# Mutations in a helical minibinder against a Nocardia WXG100 protein

The binder covered a long, mostly helical surface of its target, a WXG100 family type VII secretion target from Nocardia. Aliphatic and aromatic side chains ran along this surface, interspersed with polar and charged ones.

Target sequence: MAQSFNLDGGKLDEFIRQMNDLHTTIDGHVQTARATAGELAHHLQGGAGDALQATFERFLDAAKLMNDSLLQNADNLQDVNKKYGHVEMDQLHHLKEVDSLLNM

Starting binder: MSTKELYDKLIENAIKQLKAAKEFIRELKKLQKKMKNPDGGPSDEDIKKFTKITDKFESEIEALIKERDKVVEKLKKDMEEEEEDDDEDDDDD

In silico complex, binder last:
Amino acid sequence: MAQSFNLDGGKLDEFIRQMNDLHTTIDGHVQTARATAGELAHHLQGGAGDALQATFERFLDAAKLMNDSLLQNADNLQDVNKKYGHVEMDQLHHLKEVDSLLNM
Amino acid sequence: MSTKELYDKLIENAIKQLKAAKEFIRELKKLQKKMKNPDGGPSDEDIKKFTKITDKFESEIEALIKERDKVVEKLKKDMEEEEEDDDEDDDDD
């Protein structure tokens, strides 16, 4: 029996935890990408190295914006769940999609 | 729009953001492979391609965040209004 399928639609807490885990995973990828770009820039000549660094800084800024948004999404869902305790259960397929994304 | 519909929209929006992020990370990994196995490193064309992908991601995620923020604002107001109307049921007459 697959663990991803055991994420109940009534277990919003598990969805929120998985969003936080995904945030941590993406932050790791972003930090790795930043380190790789820095190393490559040392080996590129002039304008190509500058262009690569500028592009990666824009990418890192966008990734930070997205990661901050994922945390806000988790907080928003947690506030609703805390206030009302239980939300309707039609969200099982959404939770399965999140679980798939966490295995990236 | 009902609270349930707003909540569904919030979850849907979060999933769209995660899908955009996963695609963007996938493209980043492709570029990282090219950097690790250089036949002269990334070209100007490679950098331009990645810049275009980054522009698409920036536009997409900013639009999704704006949509999300509007949904969150409506959802929180609906929850506050329901709480005020339903407090008497919790007071134990």

The 93-residue binder laid two helices, joined by a loop, along the target. All structures and outcomes were computed, and none was checked by experiment. Each candidate was made from the incumbent, the best design up to that point, and compared with it.

1. E12Q, A21Y and F57W together left the prediction about level, and the starting design remained the incumbent. In the binder's first helix, Glu12 had grazed target His94 and Ala21 had rested against target Met66. In the second, Phe57 had brushed target Ala62 and Ala63. The candidate could not be placed reliably, so the fit of the larger rings was unknown.

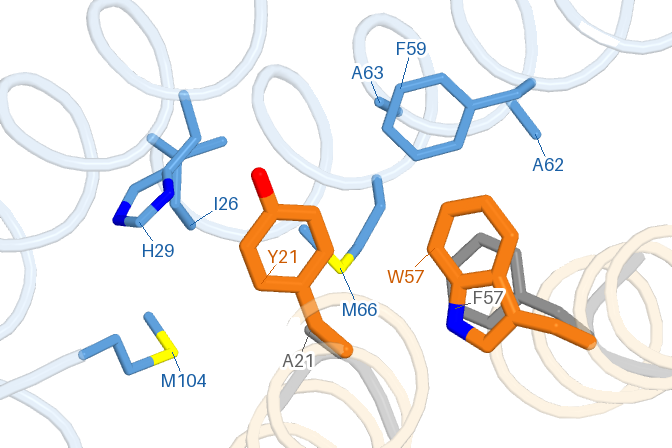
A21Y and F57W near target Ile26, Phe59, Ala62, Ala63 and Met66, with old side chains gray, new ones orange and target residues blue. These views use one predicted model apiece and draw its polar contacts as dashes; a bond that most other predictions lack is treated as absent in the text.

2. M79W made no appreciable difference to the prediction and was not kept. Late in the second helix, methionine had lain against target Lys83 and Tyr84, with a backbone hydrogen bond to the latter. Tryptophan kept both neighbours, hydrogen-bonded to Tyr84 and reached target Val80, but the extra surface brought no evident benefit.

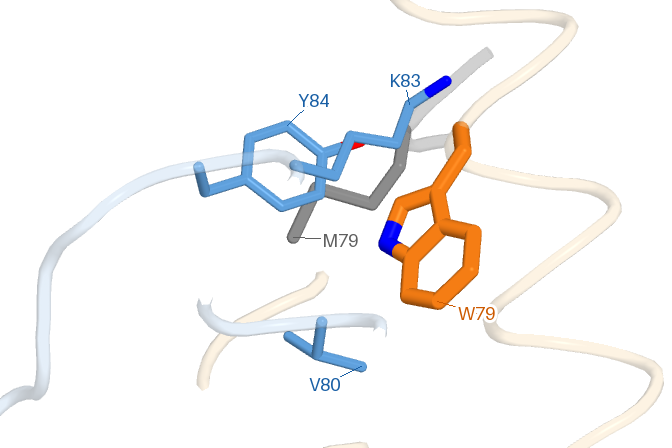
M79W beside target Val80, Lys83 and Tyr84.

3. I65V came out behind in the prediction and was dropped. Binder Ile65, in the second helix, had sat against target Leu65 and Ser69. Valine is one carbon smaller and may have filled that space less well, though no dependable model of the complex showed this.

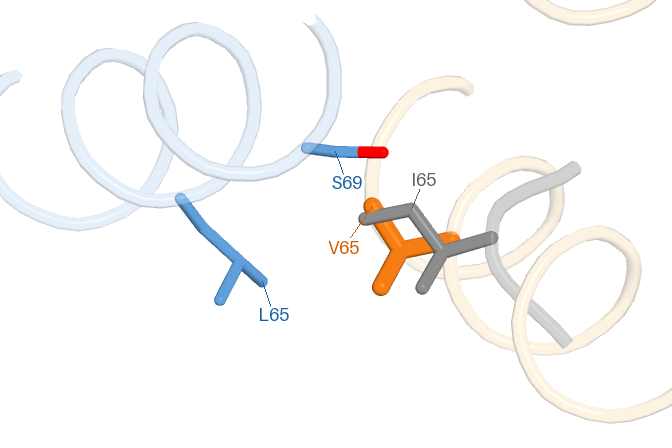
I65V with target Leu65 and Ser69.

4. K4L, L10D and Q32H, all in the first helix, were expected to reduce affinity and were discarded. Binder Lys4 had formed a salt bridge with target Glu88, Leu10 had touched target Leu77, and Gln32 had skimmed target Thr32, Ala33 and Thr36. Removing an ion pair or putting a carboxylate beside leucine could be costly, but the placement was uncertain and no mutation was isolated.

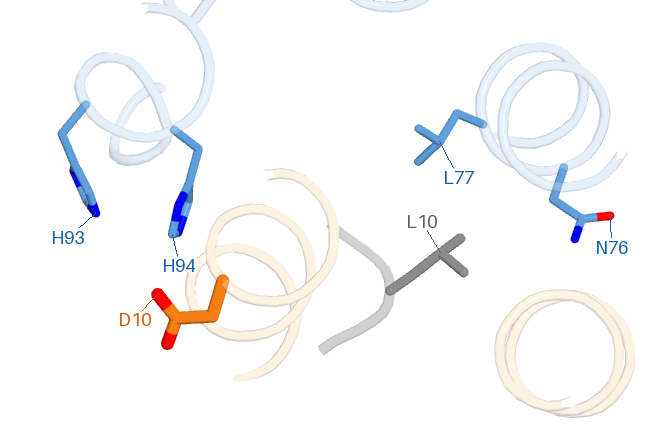
L10D, laid onto the earlier design's pose, near target Asn76, Leu77, His93 and His94.

5. With A14V, I61L and R68F, the modelled interface deteriorated, and the incumbent stayed. Binder Ala14 had contacted target Asn73, Ile61 had met target Met66, and Arg68 had hydrogen-bonded to target Ser69 and Asn73. A phenylalanine side chain cannot supply those bonds, but without a trustworthy structure or separate mutations, the cause remained open.

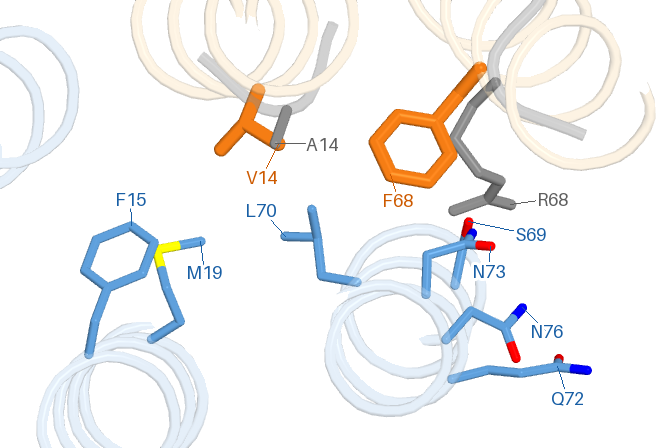
R68F and A14V among target Phe15, Met19, Ser69, Gln72 and Asn73.

6. A21N came out ahead in the prediction and became the incumbent. Midway along the first helix, alanine had reached only target Met66, whereas asparagine also reached target Ile26. A modestly larger side chain probably filled spare room between the target's helices. Elsewhere, binder Ile47 lost contact with target Leu52.

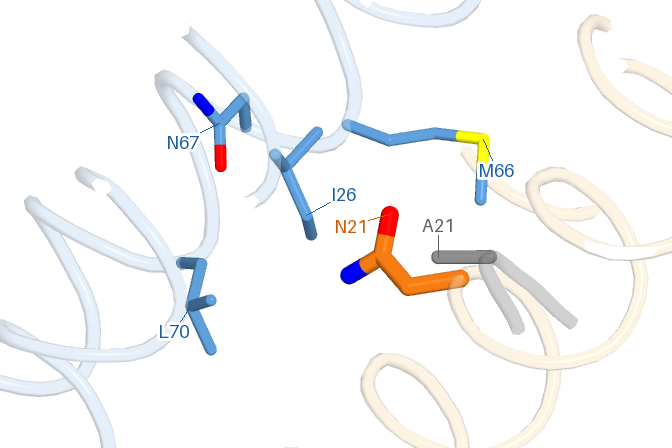
A21N near target Ile26, Met66, Asn67 and Leu70.

7. F24Q and Q32M brought a predicted gain, and both were carried forward. Binder Gln24 retained phenylalanine's contacts with target Phe59 and Ala63 but gave up Met66. Binder Gln32 had met only target Ala33, while methionine extended to Thr36 and Phe56 as well. A flexible, nonpolar chain plausibly suited that patch, although this candidate did not separate the two mutations.

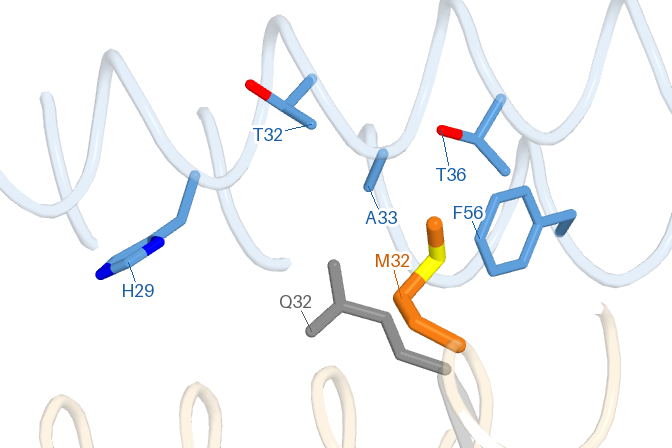
Q32M alongside target His29, Thr32, Ala33, Thr36 and Phe56.

8. D78A was predicted to be helpful and joined the incumbent. Neither aspartate nor alanine at this second-helix position touched the target consistently, so direct contacts did not explain the result. Nearby, binder Glu82 gained contact with target Lys83, and binder Glu83 recovered a salt bridge to it. Alanine may have steadied this acidic stretch of helix.

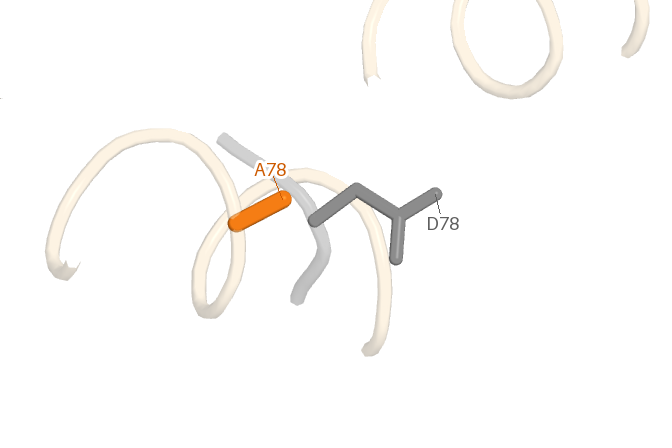
D78A, with no target residue close enough to be drawn.

9. K19H and M32S produced a large predicted loss and were rejected. At binder position 19, histidine replaced lysine's salt bridge to target Glu97 with a hydrogen bond. Serine at 32 kept none of methionine's contacts with target Ala33, Thr36 and Phe56. Uncovering that patch was a likely cause, though the lost charge pair may have contributed.

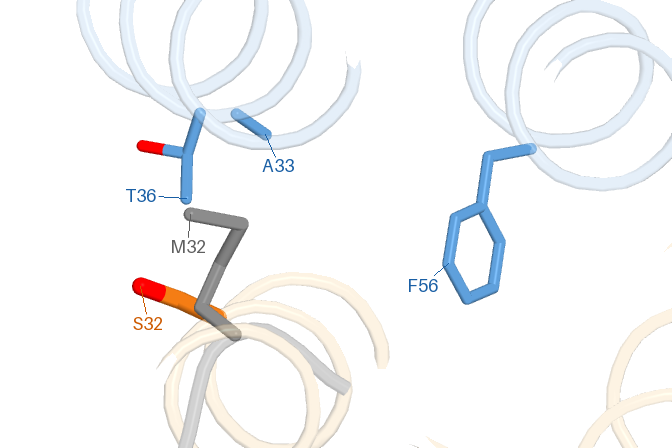
M32S with target Ala33, Thr36 and Phe56.

10. A14G fell far behind in the prediction and was not kept. The alanine methyl, on the first helix, had nestled against target Phe15 and Asn73, whereas glycine only grazed target Leu70 and Asn73. Binder Gln17 also lost its hydrogen bond to Asn73. Glycine probably both left a gap and loosened the helix.

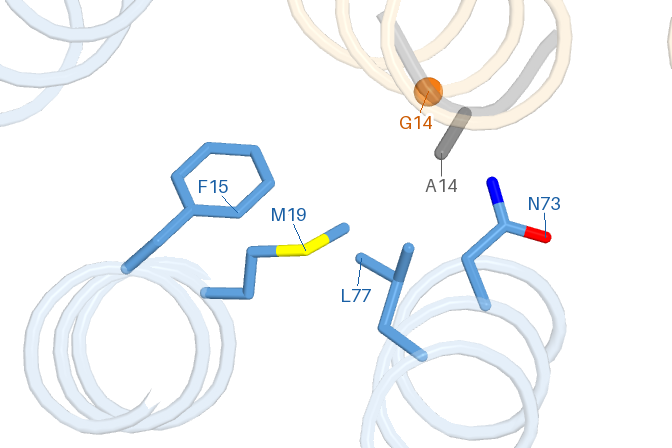
A14G near target Phe15, Met19, Asn73 and Leu77.

11. R68H was expected to reduce affinity sharply, so arginine stayed. From the second helix, it had hydrogen-bonded to target Ser69, Gln72 and Asn73. Histidine leaned on Asn73 and bonded to target Asn76 instead. The shorter ring apparently could not replace arginine's reach and multiple donors across this polar patch.

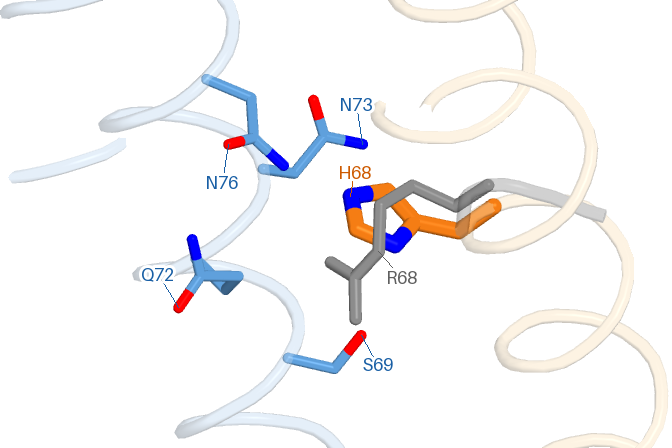
R68H beside target Ser69, Gln72, Asn73 and Asn76.

12. L28R was predicted to be harmful and was set aside. In the first helix, leucine had fitted among target Ala33, Phe56, Phe59 and Leu60, while arginine retained only the phenylalanines. Its charged tip was presumably a poor match for such nonpolar surroundings.

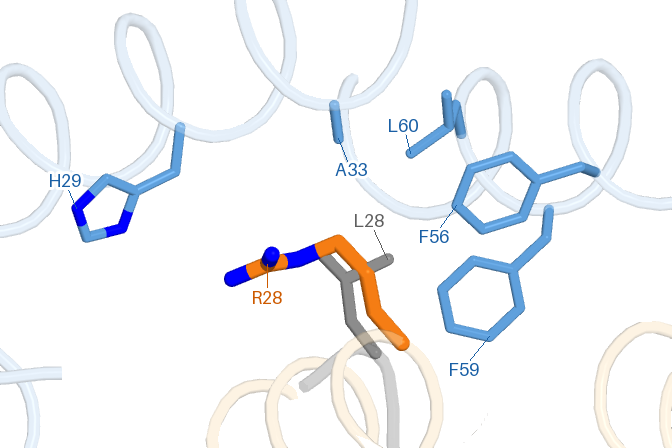
L28R among target His29, Ala33, Phe56, Phe59 and Leu60.

13. With L18M, F50L and D86A, the modelled interface improved, and all three entered the incumbent. Binder Met18 touched target Phe15, Met19, Leu22 and Leu70, just as leucine had. Binder Leu50 kept phenylalanine's contact with target Thr55 and added Phe56, while position 86 had no lasting contact before or after. Binder Leu10, through its backbone, and Asn13 gained hydrogen bonds to target Asn73. The helices may have settled differently, but no single mutation could be credited.

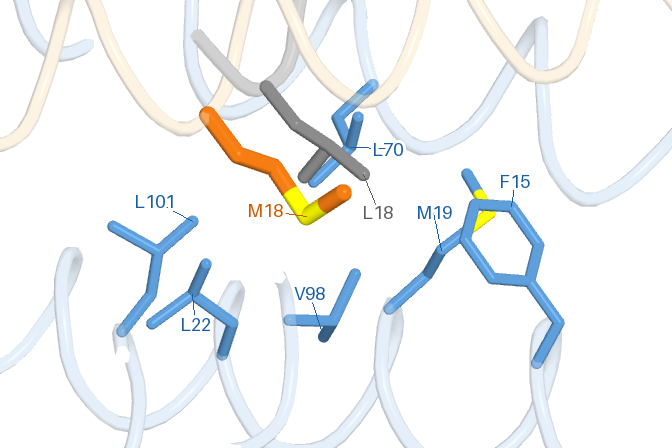
L18M surrounded by target Phe15, Met19, Leu22, Leu70, Val98 and Leu101.

14. T51D left the modelled interface about as good as before and was not adopted. Early in the second helix, threonine had only brushed target Thr55 and Arg58, whereas aspartate formed a salt bridge with Arg58. At this apparently peripheral site, the ion pair may merely have repaid the cost of displacing water.

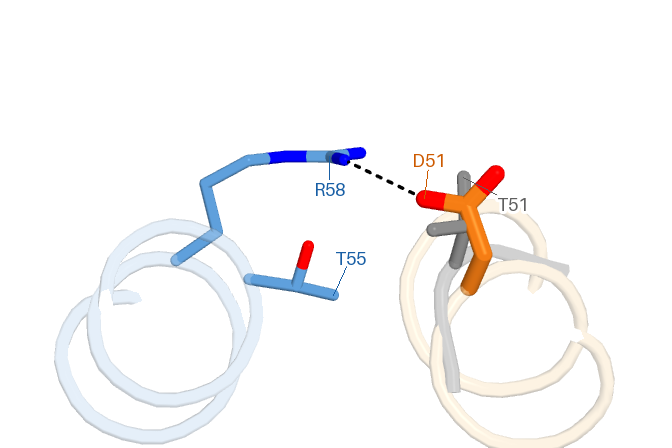
T51D beside target Thr55 and Arg58.

15. I25T led to a steep predicted loss and was discarded. In the first helix, isoleucine had contacted target Ala63, while threonine met target His29 instead. The hydrogen bonds from binder Leu10 and Asn13 to target Asn73 also vanished. The smaller, more polar side chain may have changed the seating of the whole helix.

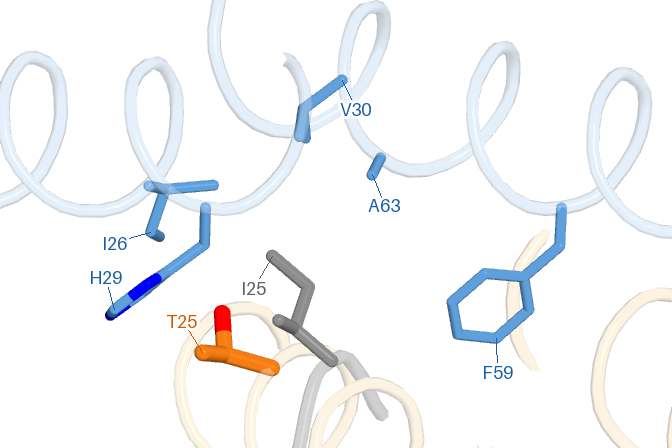
I25T near target Ile26, His29, Val30, Phe59 and Ala63.

16. T51V was predicted to be harmless but no help, and threonine stayed. Valine kept the faint contact with target Thr55 and lost the one with Arg58. Since polar, acidic and nonpolar residues fared alike, binder position 51 seemed to contribute little.

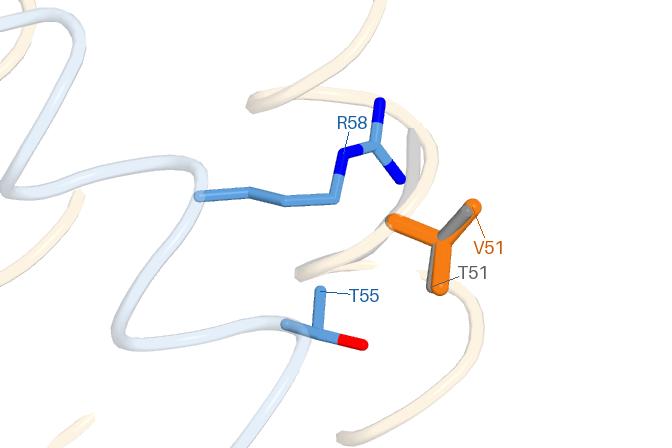
T51V with target Thr55 and Arg58.

17. M32I came out far behind in the prediction, leaving the incumbent in place. Methionine had spanned target Ala33, Thr36, Ala37, Leu40 and Phe56, and isoleucine kept all but Ala37. Farther off, binder Leu10 lost its contacts with target Asn73 and Asn76. The small local change hardly explained so large a drop, though a shorter, β-branched side chain might have displaced the helix.

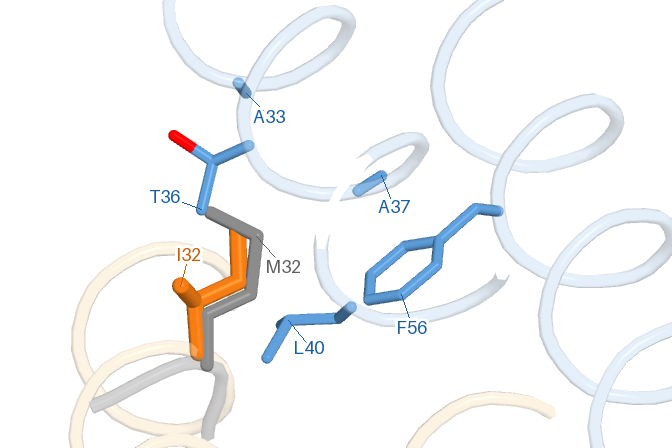
M32I among target Ala33, Thr36, Ala37, Leu40 and Phe56.

The best design overall was candidate 13, carrying L18M, A21N, F24Q, Q32M, F50L, D78A and D86A. It came out far ahead of the start in the prediction, and its interface was modelled with confidence.

Final binder: MSTKELYDKLIENAIKQMKANKEQIRELKKLMKKMKNPDGGPSDEDIKKLTKITDKFESEIEALIKERDKVVEKLKKAMEEEEEDADEDDDDD

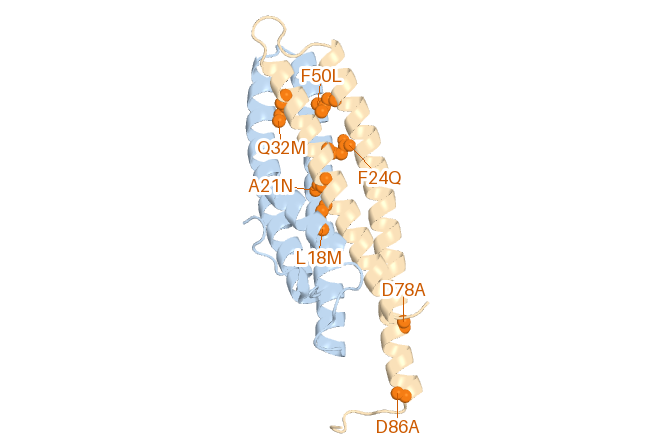
The whole final complex, with the target pale blue, the binder pale orange and side chains that differ from the start as orange spheres.

Against this target, the predictions favored a ridge of well-fitted nonpolar side chains along the binder's first helix. It comprised alanine at 14 and methionine or leucine at 18 against target Phe15 and Met19, isoleucine at 25 by target Ala63, leucine at 28 by target Phe56 and Phe59, and a long, unbranched methionine at 32 reaching target Ala37. Asparagine was preferred to alanine at binder position 21. On the second helix, they favored Ile65 and the long hydrogen-bond donor Arg68, facing target Ser69 and Asn73, along with alanine at 78, away from the target.

The changes to avoid, by these predictions, were glycine at binder position 14, threonine at 25, arginine at 28, shorter or branched replacements for Met32, valine at 65 and rings in place of Arg68. Extra bulk at 79 and a new salt bridge at 51 added contacts without a predicted gain.